An exposed tyrosine on a helix near the C-terminus was the most distinctive residue of this site on TusB, a subunit of a bacterial sulfurtransferase complex. The binder was a nanobody, numbered here sequentially along its chain. Nothing was measured in a lab: the structures were modelled, and each effect was judged from the computed quality of the interface.

Target sequence: MAMLHIVNKSPFERVAFESCLNHASAGDSILMIEDAAVGAVKNTRFSESIEAALKDKSVYVLSGDLAARGLSEDRIITGVTAVDYAGFVDLTVDNDTTQSWL

Starting nanobody: QVQLQESGGGLVQAGSSLRLACAATGSVSYIFFMGWYRQAPGKQRGMVAIIISDGRPYYADSVKGRFTISRDNAKNTVYLQMNSLKPEDTATYYCHALAASEDAEPGMWHIYWGQGTQVTVSS

Computed backbone of the complex, before any changes:
């Protein structure tokens, strides 16, 4: 069964985001919300970790949380999918289990 | 554990209104969002409306202007007021929530579903 991982803290402030990436299995989905949305941005020290995850996982960011932080969607890592709340709800329907990472 | 309990479904004629309720009961510590998903026979499931923890609602385009979601925080209950019902609104309506239980590990959120309530709109 695929798992949905939800991360809400910046990878630049908390280790939980890295723990999420290390524990997620191939085929899992990762959704960045709230402050974690900054982890989706291109050309940071964290970008390589996301690019590696994209090889075998699906990676998403909540578009409202990008907008709230002044980040346009053209600034995010290629392969990361921005979703609105309808897409967020759909991710929770598509997965039987969620894990939040603080 | 958290349980979601729907009520208010039924059979109505087109143009009528219905009000659905969904109560979250049990060991609820935090509700991130709560709302409604629906599925008609032979159709894919679809989000109808949600209300997030800060009180802001979000609606599918197909129901905007006709449906209103609201919340009673004291009862952990959301309501869906469905006006101007159409035959295409016929579906099983499922309450859906992303929430934390007091019984779960801190920081773990879980997906909860109600058992569904039938709404049938005759032409």
């Amino acid at each position: 069964m695929a798992m949905l991982h939800i991360v809400n803290k910046s990878p630049f402030e908390r280790v939980a985001f890295e723990s999420c990436l290390n524990h997620a299995s191939a085929g899992d989905s990762i959704l960045m919300i709230e402050d974690a949305a900054v982890g989706a941005v291109k050309n940071t020290r964290f970008s390589e970790s996301i690019e590696a995850a994209l090889k075998d996982k699906s990676v998403y960011v909540l578009s409202g949380d990008l907008a709230a932080r002044g980040l346009s969607e053209d600034r995010i890592i290629t392969g990361v999918t921005a979703v609105d709340y309808a897409g967020f709800v759909d991710l929770t329907v598509d997965n039987d289990t969620t894990q939040s990472w603080l | 554990q958290v349980q979601l309990q729907e009520s208010g479904g039924g059979l109505v004629q087109a143009g009528s209104s219905l009000r659905l309720a969904c109560a979250a009961t049990g060991s609820v510590s935090y509700i991130f969002f709560m709302g409604w998903y629906r599925q008609a026979p032979g159709k894919q499931r679809g989000m109808v409306a949600i209300i997030i923890s800060d009180g802001r609602p979000y609606y599918a385009d197909s129901v905007k202007g006709r449906f209103t979601i609201s919340r009673d925080n004291a009862k952990n209950t959301v309501y869906l007021q469905m006006n101007s019902l159409k035959p295409e609104d016929t579906a099983t309506y499922y309450c859906h929530a992303l929430a934390a239980s007091e019984d779960a590990e801190p920081g773990m959120w879980h997906i909860y579903w109600g058992q569904g309530t039938q709404v049938t709109v005759s032409s």

The tyrosine was target Y85, and its helix continued through F88, V89, T92 and V93 before a short loop led into a strand, T97 to S100. The nanobody's CDR1, CDR2 and framework covered the helix, while CDR3 reached across to the strand. Each mutant was built on the baseline, the best design up to that point, and compared with it. The starting nanobody was the first baseline.

The first mutant, I111L in CDR3, was predicted to be damaging. The isoleucine had rested against target T92 and T98, between helix and strand. With leucine, the complex could not be modelled reliably. The two side chains are equally large and greasy, so shape probably mattered here.

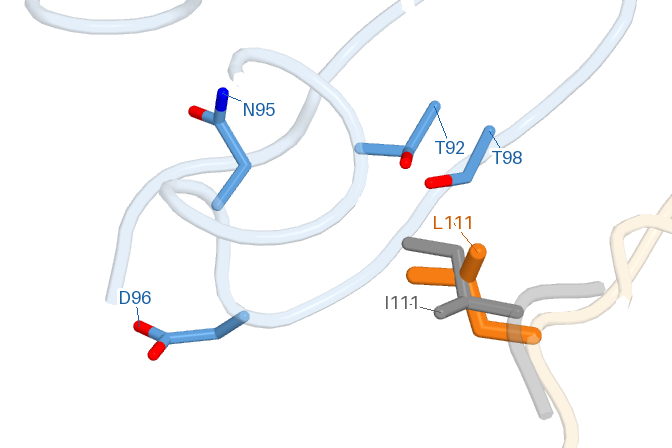
I111L near target T92, N95, D96 and T98, with the old side chain in gray, the new one in orange and target residues in blue. Dashes in these pictures mark polar contacts in a single prediction; the text goes by what most predictions agree on, which may be fewer bonds.

F33Q/I111Y was predicted to be deleterious. Binder F33, in CDR1, had lain against target F88, V89 and T92. Glutamine offered this largely nonpolar patch a polar amide, while tyrosine added bulk at binder position 111. No dependable binding mode emerged, and either edit could have been responsible.

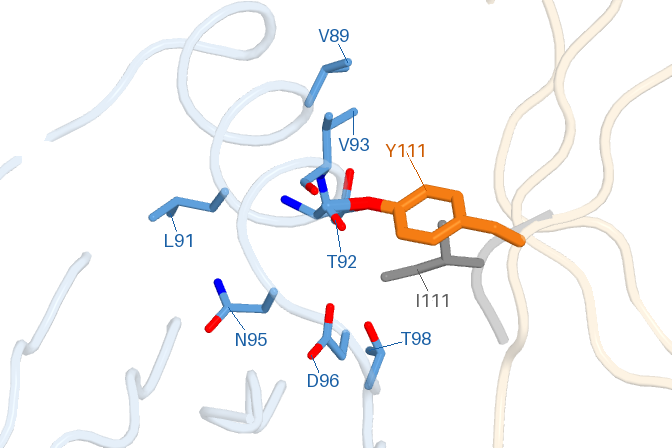
I111Y among target residues including T92, V93, N95 and T98.

F32W, in CDR1, was predicted to be neutral. The phenylalanine had touched target I33 and F88, whereas the larger indole kept I33 and exchanged F88 for E34. One contact apparently made up for the other, and the baseline stayed as it was.

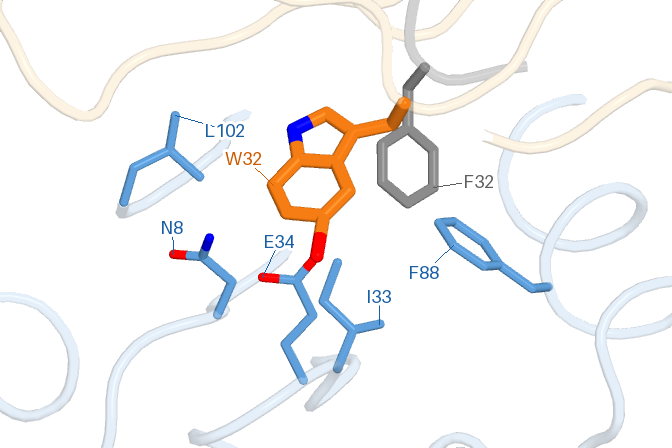
F32W with target I33, E34, F88 and L102.

For F33R/I52L, the predicted effect was damaging. Binder I52, in CDR2, had leaned on target Y85, and F33 on the helix patch just beyond. The mutant's placement was too uncertain to read contacts from. Arginine's charge would be costly to bury against target F88 and V89, but this pair alone could not separate the edits.

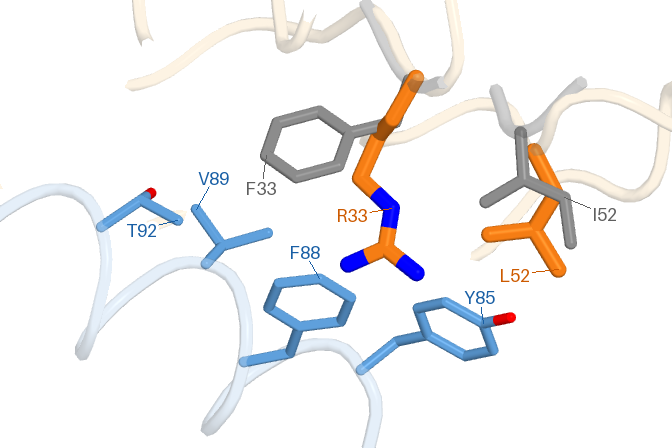
F33R/I52L, laid onto the earlier design's pose, beside target Y85, F88, V89 and T92.

I52L alone was predicted to be strongly advantageous. Leucine met target Y85 just as isoleucine had, but contacts shifted across CDR3. Binder H96 gave up its hydrogen bond to target T92 and touched V89, binder L98 reached T92, binder M108 moved from target Q99 to T97, and binder I111 left target T98. Moving the side chain's branch point may have let the nanobody settle differently, though the contacts did not explain so large a gain. The result also pointed to arginine as the previous mutant's problem. I52L entered the baseline.

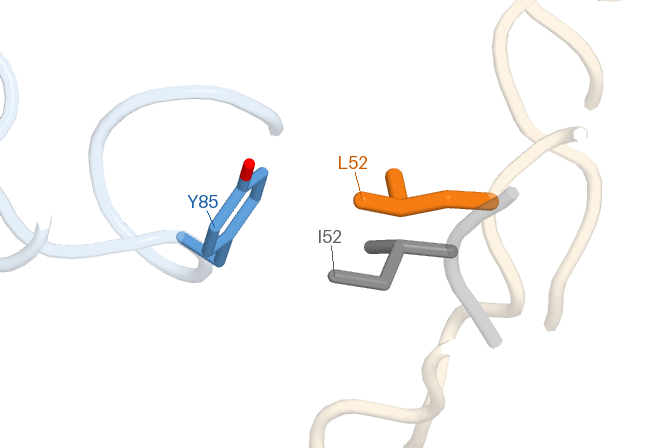
I52L next to target Y85.

F32W, tried again on this baseline, was predicted to be severely deleterious. Tryptophan kept target I33 and F88 and added L102, while binder H96 lost target V89. These small differences did not account for the drop. An edit tolerated in one background had evidently become costly in another only a residue away in sequence identity.

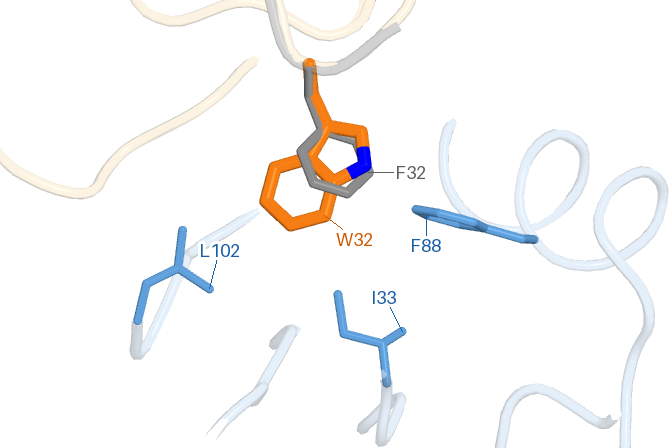
F32W with target I33, F88 and L102.

W109F, in CDR3, was predicted to be damaging. The tryptophan had spanned target I6, T98, S100 and L102, with a hydrogen bond between its backbone and that of T98. Phenylalanine reached only S100, through side-chain contact and a backbone hydrogen bond. Binder F33 also lost target T92, and binder M108 lost target T97. The smaller ring seemed unable to fill the space beside the strand.

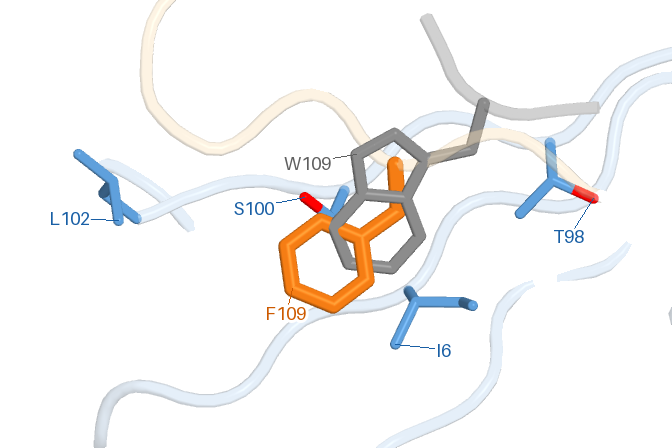
W109F with target I6, T98, S100 and L102.

The prediction for F33Y/H110Y was neutral. Binder Y33 kept the ring's contacts with target F88, V89 and T92 and added a hydrogen bond to T92. In CDR3, H110 had only grazed target D96 and T97, and tyrosine rested more fully on T97. However, binder I50 lost target Y85 and binder H96 lost target V89, perhaps cancelling the gains. Neither edit was kept.

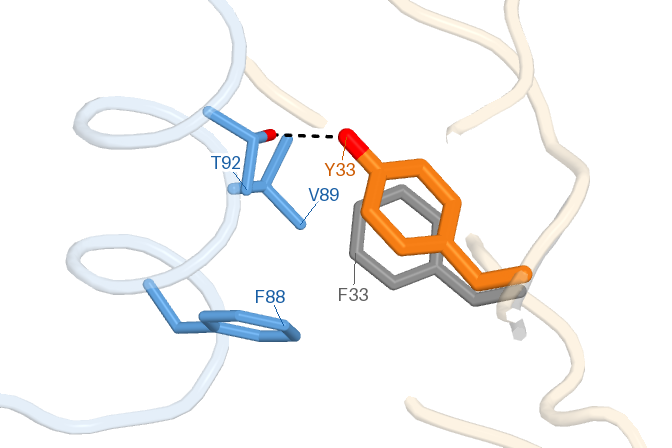
F33Y with target F88, V89 and T92.

F33H was predicted to be highly deleterious. The phenylalanine's contacts with target F88, V89 and T92 gave way to a complex with no trustworthy arrangement. Histidine is aromatic but smaller and more polar, which suggested that this patch needed a broad hydrophobic ring face.

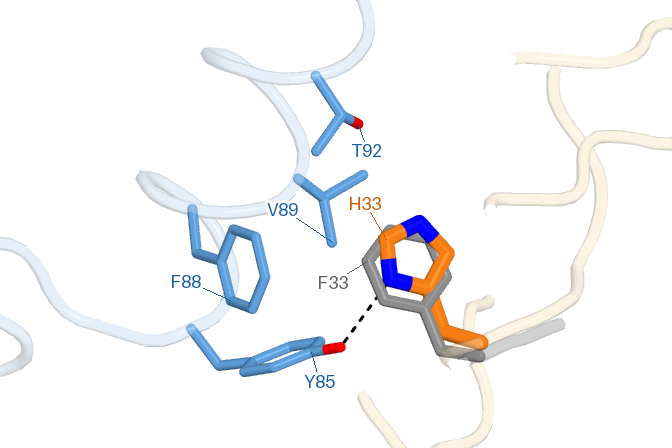
F33H with target Y85, F88, V89 and T92.

F33Y/Y58H was predicted to be beneficial. Binder Y33 again added a hydrogen bond to target T92 while keeping its nonpolar contacts, and H58 in CDR2 stayed against target Y85 as the tyrosine had. Framework M47 gained target Y85 and binder H110 gained target T97, while binder H96 lost target V89 and binder W109 lost target I6. The smaller ring at position 58 may have eased the fit around target Y85, but neither edit was tested alone. Both joined the baseline.

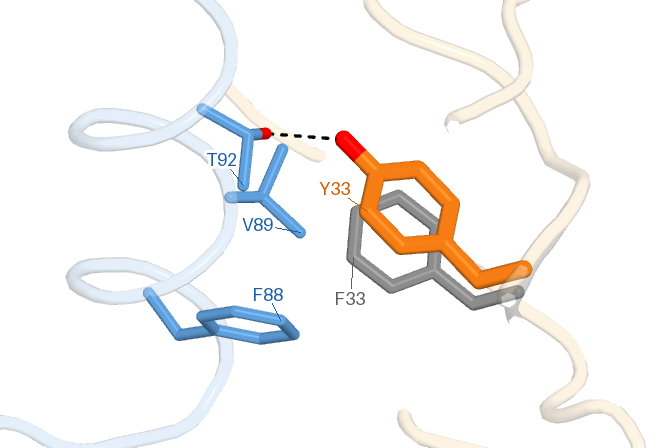
F33Y beside target F88, V89 and T92.

M108I/H110E, both in CDR3, was predicted to be tolerated. Methionine had touched target M3 and T97, and isoleucine touched T97 and Q99 instead. The glutamate lost histidine's contact with target T97 and only skimmed D96. Even an acid near that aspartate brought no net penalty, suggesting that binder position 110 was peripheral. The baseline was unchanged.

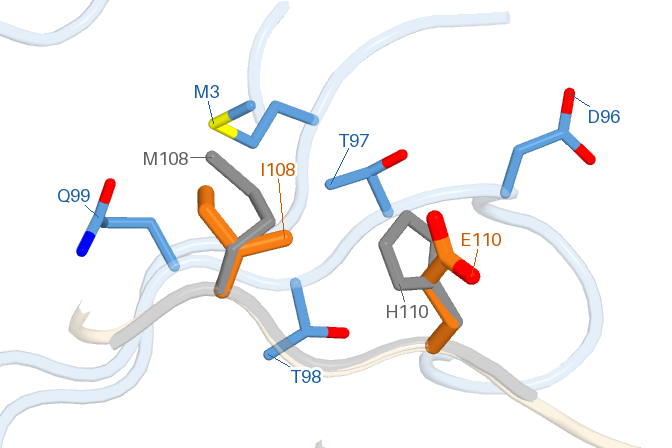
M108I/H110E with target M3, D96, T97 and Q99.

Y33L/I50V was predicted to be very damaging. Binder L33 scarcely reached target F88 and T92, losing the V89 contact and the hydrogen bond. In CDR2, V50 still met target V89 as isoleucine had, but binder M47 lost target Y85. Both edits shrank side chains over the helix and probably left it poorly covered, with the more visible loss at position 33.

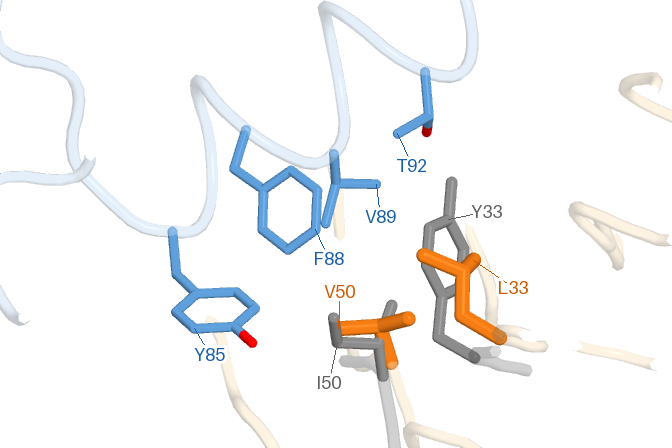
Y33L/I50V with target Y85, F88, V89 and T92.

The CDR3 mutant G107N/I111N was predicted to be advantageous. Binder N107 preserved glycine's backbone hydrogen bonds to target Q99 and S100 and laid its side chain against S100. Binder N111 replaced a nonpolar contact with target T92 by hydrogen bonds to the backbone of T92 and N95. Carbonyls at a helix end often lack partners, so a short amide plausibly suited this spot better than leucine or isoleucine. Elsewhere, binder R56 formed a salt bridge with target E34 and binder H96 reached target V93, while binder Y33 eased away from T92 but kept its hydrogen bond. The edits shared the credit, and both were carried forward.

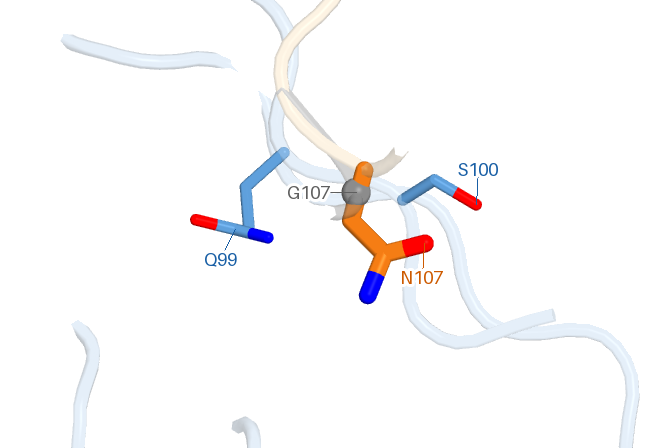
G107N with target Q99 and S100.

A strongly deleterious effect was predicted for Y33V/N107H. Binder Y33 had touched target V89 and hydrogen-bonded to T92, and binder N107 had run alongside target Q99 and S100. The mutant yielded no credible docking. Losing the ring fitted the earlier pattern at position 33, although histidine beside the strand could also have contributed.

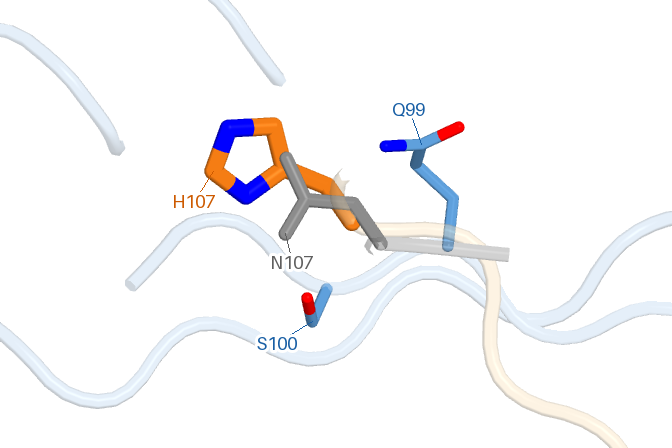
N107H with target Q99 and S100.

H58M/M108S was predicted to be severely damaging. Binder M58 kept target Y85 and added V89. Binder S108 traded methionine's contacts with target M3 and T97 for a hydrogen bond to Q99, and binder N107 gained a backbone hydrogen bond to S100. Yet framework Y37 lost both its contact with target V89 and its hydrogen bond to D90, and binder F32 lost target L102. The new contacts apparently could not offset a loosened hold on the helix, whichever edit caused it.

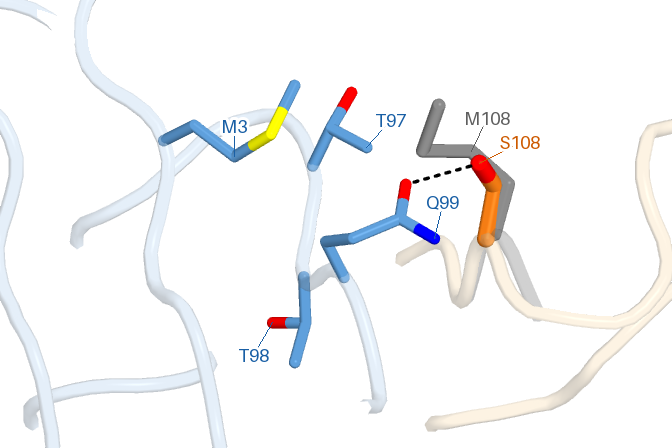
M108S with target M3, T97, T98 and Q99.

F32Y/L98M was predicted to be deleterious. Binder Y32 retained target F88 but lost L102, perhaps because a hydroxyl suited those nonpolar surroundings poorly. In CDR3, M98 touched target T92 as leucine had, while binder I50 lost target Y85. The cost could not be assigned to either edit alone.

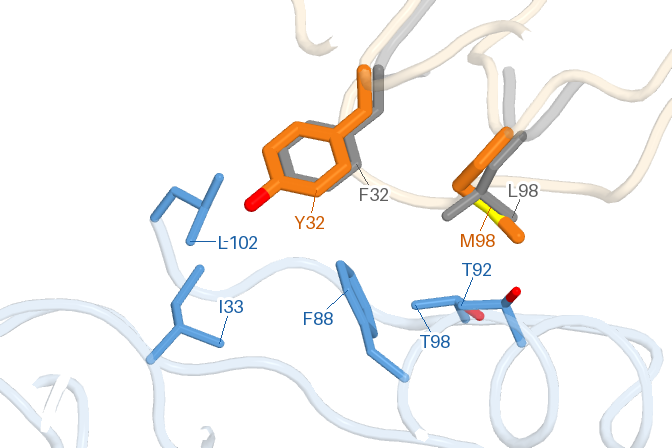
F32Y/L98M with target I33, F88, T92 and L102.

F32D/N111S was predicted to be damaging. Aspartate hardly met target F88 and left L102, removing a ring from a hydrophobic patch. The shorter serine still bonded to the backbone of target T92 but no longer to N95. The salt bridge from binder R56 to target E34 also disappeared, as did binder H96's contact with target V93. Both edits plausibly contributed.

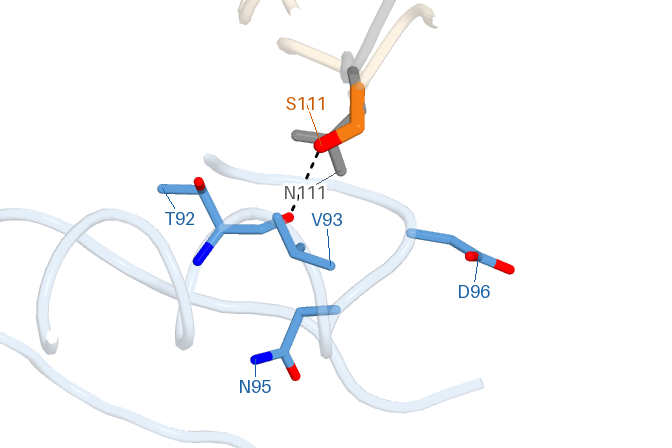
N111S with target T92, V93, N95 and D96.

The best design was therefore the baseline carrying F33Y/I52L/Y58H/G107N/I111N. It was predicted to be far better than the starting nanobody, with a confidently modelled interface.

Final nanobody: QVQLQESGGGLVQAGSSLRLACAATGSVSYIFYMGWYRQAPGKQRGMVAIILSDGRPHYADSVKGRFTISRDNAKNTVYLQMNSLKPEDTATYYCHALAASEDAEPNMWHNYWGQGTQVTVSS

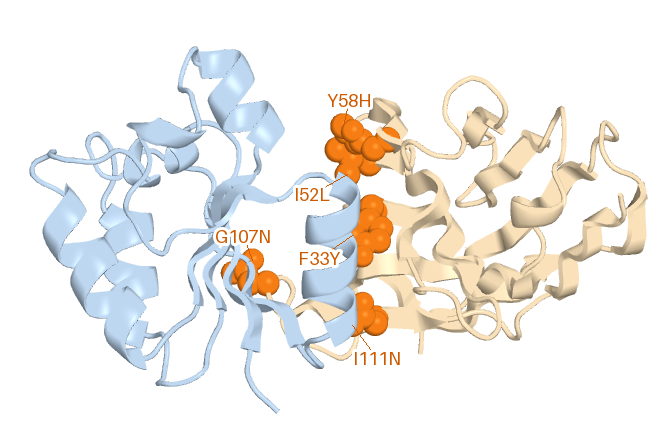
The whole final complex, with the target in pale blue, the binder in pale orange and side chains that differ from the start as orange spheres.

Overall, the predictions favored close hydrophobic cover of the target helix. Target Y85 was surrounded by binder M47, I50, L52 and H58, and leucine at 52 was the one gain traced to a single edit. Binder position 33 needed a six-membered aromatic ring against target V89, with tyrosine also able to bond to T92. Phenylalanine at binder position 32 suited target F88 and L102. Framework Y37 and W113 covered target V93, while polar links ran from binder Y37, R45 and R56 to target D90, D94 and E34, respectively.

Along the target strand, the predictions favored backbone hydrogen bonds from binder positions 107 and 109, a full tryptophan at 109, and a hydrophobic side chain at 108. Asparagines at binder positions 107 and 111 did well together, the latter reaching the backbone at the end of the helix. The changes to avoid were charged, small or non-aromatic residues at binder position 33, histidine there too, departures from phenylalanine at 32, a smaller ring at 109, and anything that pulled binder Y37 off the helix.